# Designing a minibinder against FliW

The target is the bacterial flagellar assembly factor FliW.

Target sequence: MKIETRDFGEMEIDPKEVVEFLSPIYGFENLRRFVLLYDDNIPPFTWLQSIEEPRVCFIMVDPAIAAKDYAPKLPEDTKKLLQIEKTEDTVWRALTVIPHNFADSTMNLKSPVVINPANKCAAQIILEADYPFKAPLMGEDKSC

Starting binder sequence: MSERQIRIAKRLARRMEDYVEILKEEDPDSAEILKEAVKALRKAVKKLEKDPEDEKAAFKFIFLMVWLGIFARKYGREDLLEED

The predicted pose of the binder on its target:
Amino acid sequence: MKIETRDFGEMEIDPKEVVEFLSPIYGFENLRRFVLLYDDNIPPFTWLQSIEEPRVCFIMVDPAIAAKDYAPKLPEDTKKLLQIEKTEDTVWRALTVIPHNFADSTMNLKSPVVINPANKCAAQIILEADYPFKAPLMGEDKSC
Amino acid sequence: MSERQIRIAKRLARRMEDYVEILKEEDPDSAEILKEAVKALRKAVKKLEKDPEDEKAAFKFIFLMVWLGIFARKYGREDLLEED
């Protein structure tokens, strides 16, 4: 199928690769269908492009790479919602905010995106544990 | 991190430093942000030259390459990202 995107122009995508959000992204509740765009040169980063609104694209990061101690428990209601059979196969992504000043860039470790790759279902969830909504992407090299 | 990736980043850093000098006249606040991003990229490169297995420096390197790509596109300067 062909889709329009603001940032990448017209794209051909396989309809089987469309990711459906069963619990939508906060603030974008009317957008349920997305495609994941990868670039092998920047592997912890993934684009989540809406197929319904060309101007909506999120940049996500693998939180296990960006925050080494990040190992949240998969909530049981999420496991049921997404029909996850093997928790080790679950894909975790943190939505990022990358503003004009790169130093202010953050990732949302409290409300990750969880994806079941077997059925292409996804959800943004809210973890019960005390994770930050705005964790710095550049935080490690901050001043002492 | 490969020697190829380091060479690409150093070339981009030089091009972006040249662009900083042009951008200063039209958008000095953005030129300063770009200058600081290039400094951070060069710092990450130096760490990776000392220790190619430095995972934190590798992540910052990749993030800064992503940010510079966004910046170049925003200013219509995708040409700065191209191979010679």

All structures and outcomes here are computed predictions, not measurements, and real binding may differ.

## Binder helices 2 and 3

Q: With the starting binder as the reference, what is the expected outcome of K43->P and K74->R?

A: Binding is likely much impaired. Binder K43 only grazes target D141, and proline has no steady contact. Binder K74 hydrogen-bonds to target H100, whereas arginine bonds to the backbone of target A64 and I65 in a different pose. Proline may disrupt helix 2, though the substitutions are not tested separately.

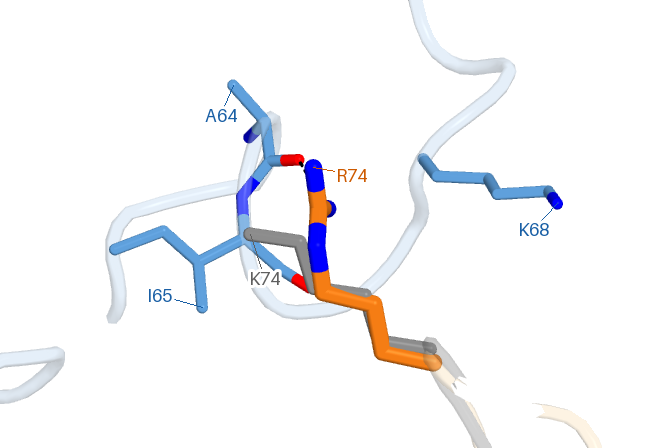
K74->R near target A64, I65 and K68, with the old binder laid onto the new pose (old side chain gray, new orange, target blue). Each close-up shows one of several predicted models, with close polar atoms joined by dashes; a bond that most other predictions lack is treated as absent in the text.

Q: Do E55->V and F59->L reduce how well the binder holds the target?

A: Yes, the predicted hold is far weaker. Valine loses binder E55's salt bridge to target K68. Binder F59 nestles among target F45, V61, A66 and L137, but leucine reaches only F45 and A66, probably underfilling this hydrophobic patch.

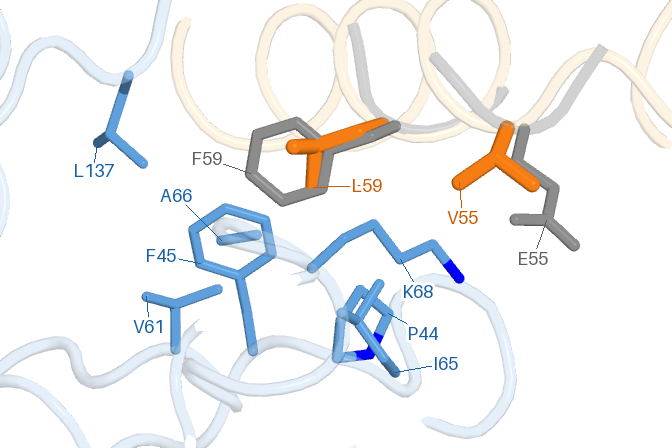
F59->L and E55->V with target F45, V61, A66, K68 and L137.

Q: Is binding preserved, improved or reduced following A40->L and I70->L?

A: It is predicted to improve. Binder L40 meets target F102 as alanine does, but offers more nonpolar surface. Binder L70 keeps isoleucine's contact with target I98 and adds target I59, while binder I33 now also touches F102. Either substitution could tighten the fit, and this design becomes the reference.

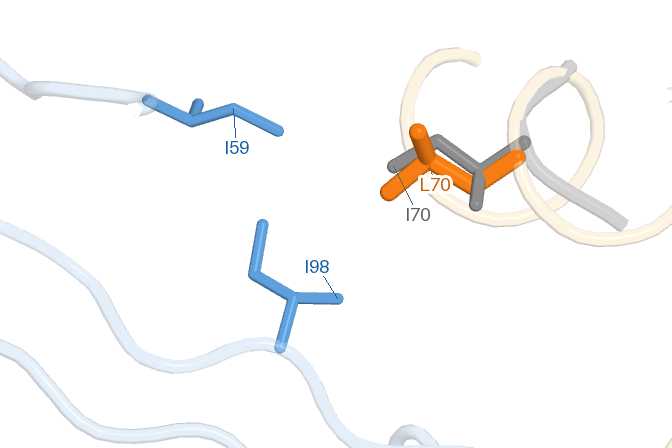
I70->L beside target I59 and I98.

## Around target N41, F45 and I98

Q: Is it true that Q5->R and E55->R would leave binding unaffected?

A: Yes, predicted binding is essentially unchanged, so the reference stays. Binder Q5 hydrogen-bonds to the backbone of target N41; arginine bonds to that of target D40 and rests against N41. Binder R55 loses the salt bridge to target K68, suggesting that this bridge is dispensable.

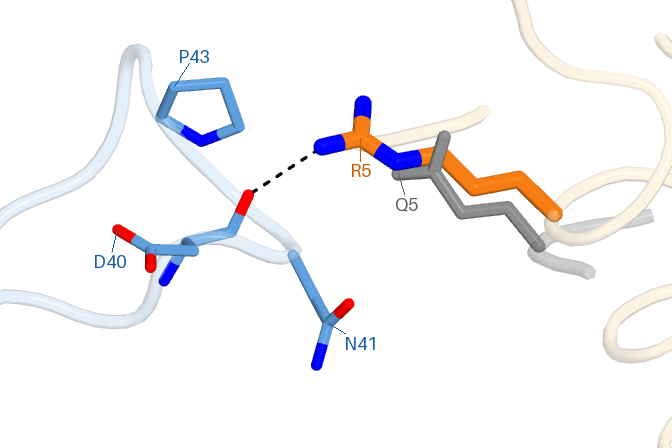
Q5->R near target D40, N41 and P43.

Q: Assume E36->Q and F59->Y are introduced. Is binding predicted to drop?

A: Yes, it is predicted to drop. Binder Q36 lies against target F102 just as glutamate does. Binder Y59 gains a hydrogen bond to the backbone of target L137 but loses target V61. The added hydroxyl may shift the ring away from its best hydrophobic fit.

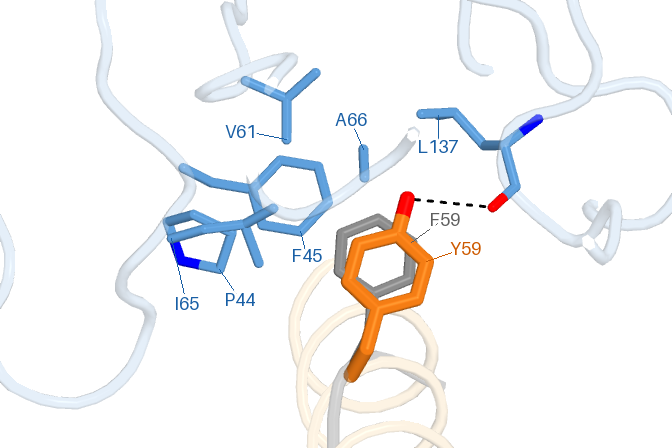
F59->Y among target P44, F45, V61, A66 and L137.

Q: With A37->S and F59->M, does the binder become less sticky?

A: Yes, far less sticky in the model. The pose changes: binder position 37 leaves target F102 and merely brushes target N41, while M59 keeps no steady contact with the target. Losing the rigid ring and putting polar serine on a nonpolar face could both contribute.

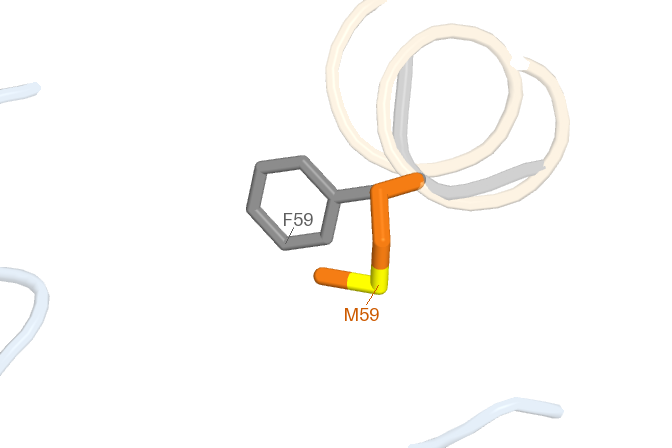
F59->M, with the old binder laid onto the new pose and no target residue near enough to draw.

Q: How are E55->G and L70->M expected to compare with the reference?

A: Binding is likely impaired. Glycine gives up the bridge to target K68, while methionine keeps leucine's contacts with target I59 and I98. Since an earlier design tolerates losing that bridge, glycine's poor helix-forming tendency or methionine's flexibility may be the cost.

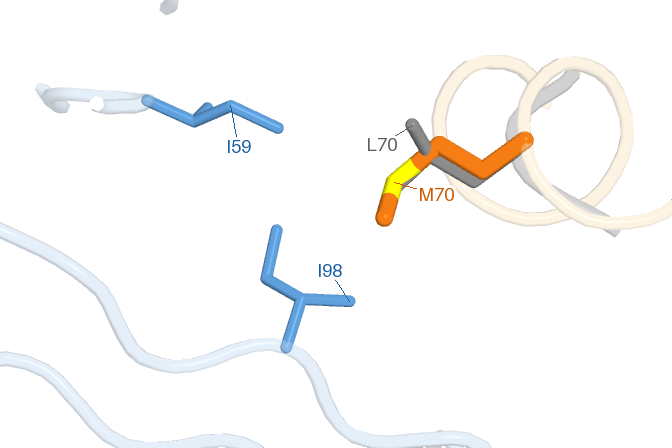
L70->M beside target I59 and I98.

## The middle of binder helix 3

Q: Do Q5->L and F63->M loosen the binder's hold?

A: Yes, the modelled hold is greatly reduced. Binder L5 touches target N41 but loses glutamine's hydrogen bond. Binder F63 spans target F45, I98, F102, S105, L137 and M138; methionine lets go of F102 and S105, and binder F59 slips off target P44. A broad ring probably bridges these surfaces better than a thin chain.

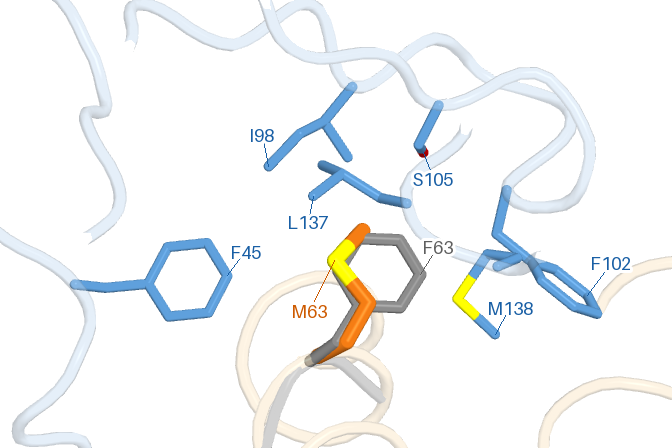
F63->M among target F45, I98, F102, S105, L137 and M138.

Q: Do L64->M and L70->V preserve, improve or reduce binding?

A: They reduce predicted binding sharply. Binder M64 retains leucine's contact with target F102, but V70 only skims target I59 and I98, probably because it is too short. Binder V66 gains target I59 and binder R73 gains target D7, while binder I33 loses target N101 and binder F59 loses target V61.

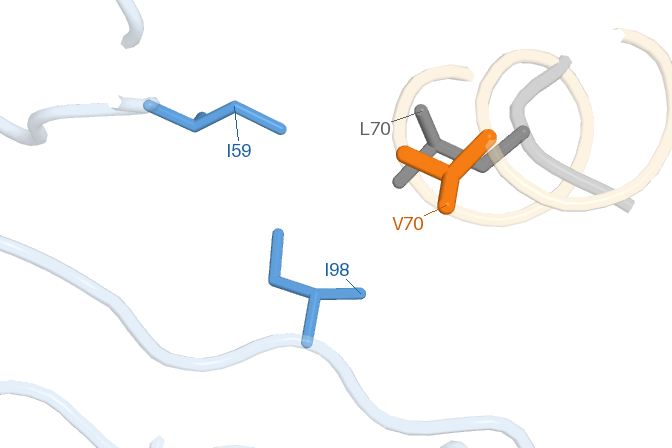
L70->V beside target I59 and I98.

Q: Would L64->A and W67->R leave binding unaffected?

A: No, predicted binding falls steeply, and the model cannot place the binder reliably. In the reference, binder L64 touches target F102, while W67 lies against target I98, H100 and F102 and hydrogen-bonds to the backbone of P99 and H100. Shrinking the leucine and replacing the ring with a charged chain plausibly removes support for this loop.

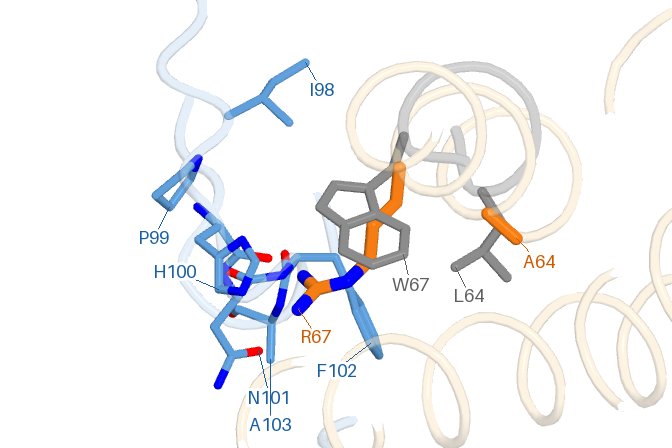
W67->R and L64->A laid onto the earlier pose, beside target I98 through A103.

Q: Suppose I62->H and W67->Y are introduced. Is binding predicted to drop?

A: No, it is predicted to rise. Binder H62 keeps isoleucine's contacts with target I42, P44 and F45 and adds P43, perhaps because a flat ring suits prolines. Binder Y67 still meets target I98, H100 and F102, keeping the backbone bond to H100 but not P99. Binder V66 also gains target W47. The pair shares the credit, and this design becomes the reference.

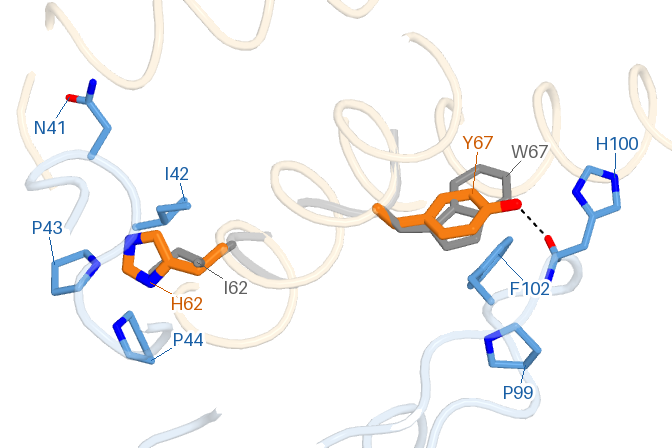
W67->Y and I62->H with target I42, P43, P44, P99, H100 and F102.

Q: Do F63->A and V66->M make the binder less sticky?

A: Yes, it is predicted to be less sticky. Of binder F63's broad contacts, alanine retains only target F45. Binder M66 trades target I59 for I98, and binder K60 and L64 gain target M138, but binder I33 and E36 lose target F102. The new contacts may partly fill the gap, which could explain a milder drop than in the F63->M design.

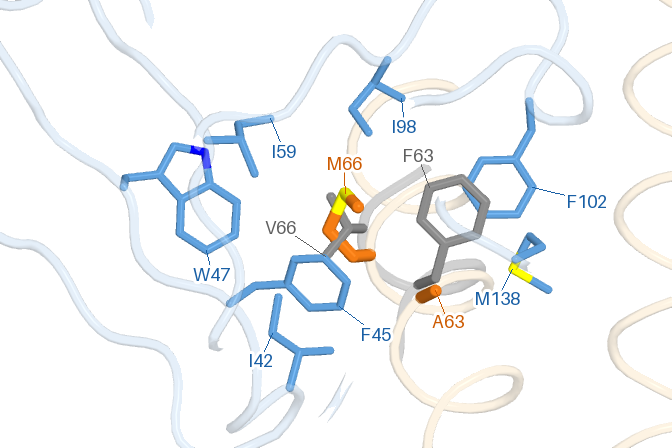
V66->M and F63->A among target I42, F45, W47, I59, I98, F102 and M138.

## Binder helix 1 and the surfaces near target H100 and F102

Q: What is the expected outcome of Q5->V and E36->K?

A: Binding is likely comparable, so the reference stays. Binder V5 replaces the hydrogen bond to target N41 with simple contact. Binder K36 lies against target F102 as glutamate does, suggesting that the side chain's carbon stem matters more than its charge.

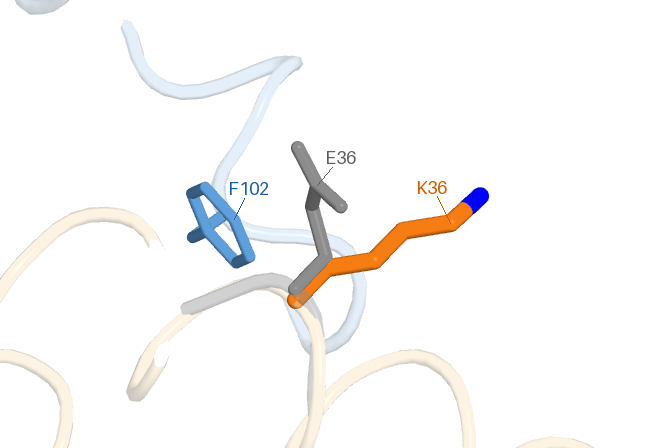
E36->K beside target F102.

Q: Do R4->K and E36->K weaken the hold on the target?

A: No, the predicted hold is about the same, and neither is kept. Lysine loses binder R4's hydrogen bond to target N41, while binder K36 maintains contact with target F102. The bond to N41 appears to contribute little.

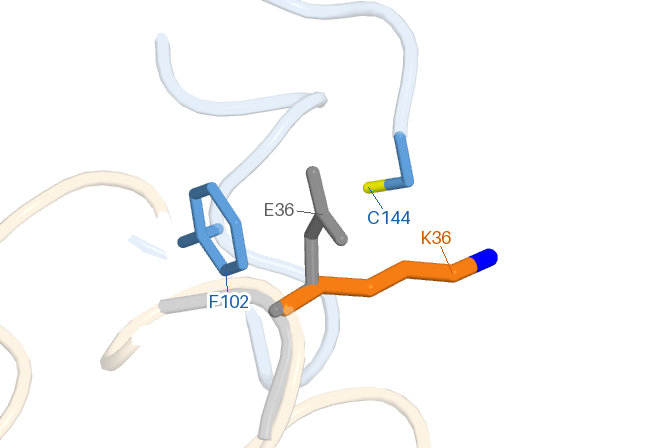
E36->K with target F102 and C144.

Q: Is binding preserved, improved or reduced after V66->F and F71->R?

A: It is predicted to be reduced. Binder F66 adds target I98 to valine's contacts with I42, F45, W47 and I59. Binder R71 hydrogen-bonds to target H100 where phenylalanine rests against it. Binder H62 loses target F45, and binder Q5 and K74 lose their hydrogen bonds. Extra bulk at 66 may displace its neighbours, or the ring at 71 may be missed.

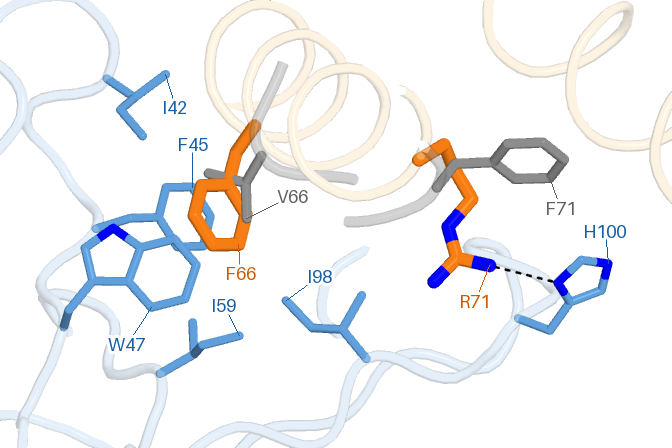
V66->F and F71->R with target I42, F45, W47, I59, I98 and H100.

Q: Is it true that I6->L and E36->K would leave binding unaffected?

A: Yes, binding is expected to be essentially unaffected, and the reference stands. Neither isoleucine nor leucine at binder position 6 steadily touches the target, and position 36 stays against target F102.

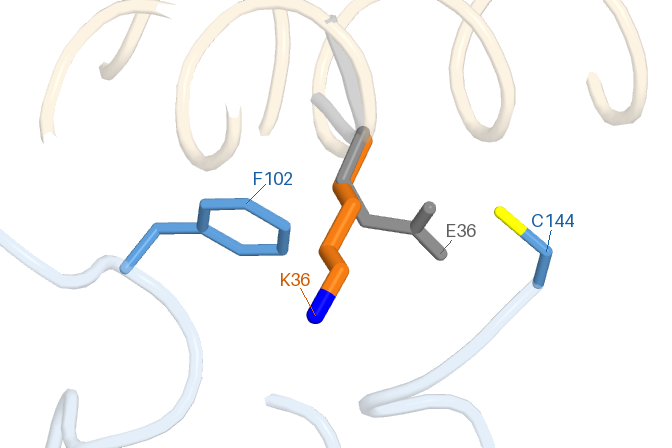
E36->K near target F102 and C144.

Q: Assume M16->F and E36->K are introduced. Is binding predicted to drop?

A: No, it is predicted to stay level, so neither is kept. Binder position 16 makes no lasting target contact before or after, and K36 again meets target F102. Binder L40 picks up target C144 with no evident benefit.

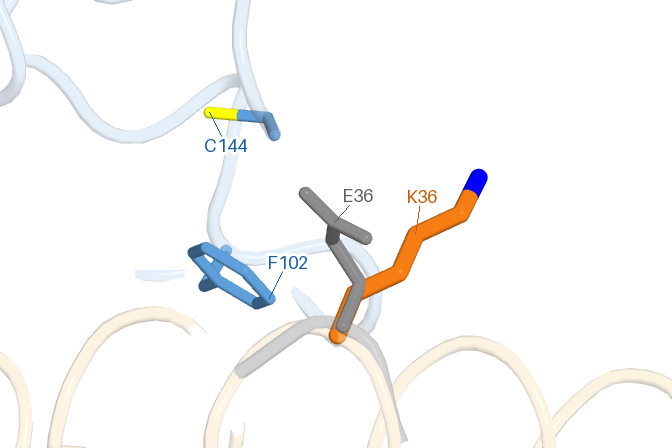
E36->K alongside target F102 and C144.

## What FliW asks of a binder

The best design carries A40->L, I62->H, W67->Y and I70->L. It is predicted to bind better than the starting binder, with a confidently modelled interface.

Final binder sequence: MSERQIRIAKRLARRMEDYVEILKEEDPDSAEILKEAVKLLRKAVKKLEKDPEDEKAAFKFHFLMVYLGLFARKYGREDLLEED

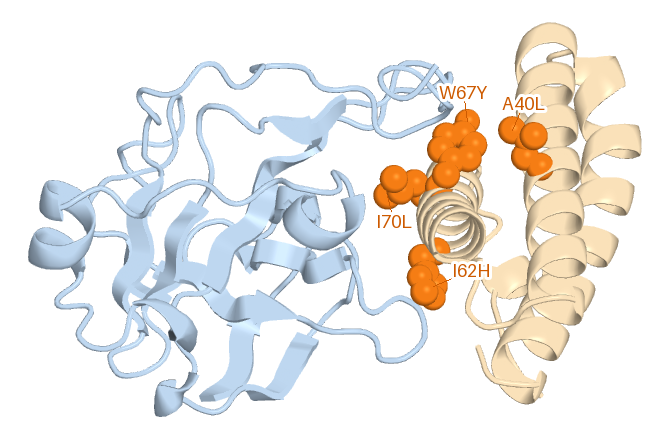
The final complex, with the target pale blue, the binder pale orange and the changed side chains as orange spheres.

The predictions favor a largely hydrophobic, aromatic face on binder helix 3, although paired substitutions leave each position's role an inference. Phenylalanine suits binder position 59, against target F45, V61 and L137, and position 63, between target F45 and F102. Histidine at 62 fits target I42 through F45, and tyrosine at 67 fits the target's H100 loop. Compact valine suits 66, while leucine at 70 reaches target I59 and I98. Binder I33, A37, L40 and L64 surround target F102 with nonpolar groups, and binder F71 rests against target H100.

Binder positions 4, 5 and 36 tolerate change, as does 55 with arginine. The predictions disfavor designs that replace the rings at 59 or 63, put arginine at 67 or 71, enlarge 66, shorten 70, or bring proline or glycine into these helices.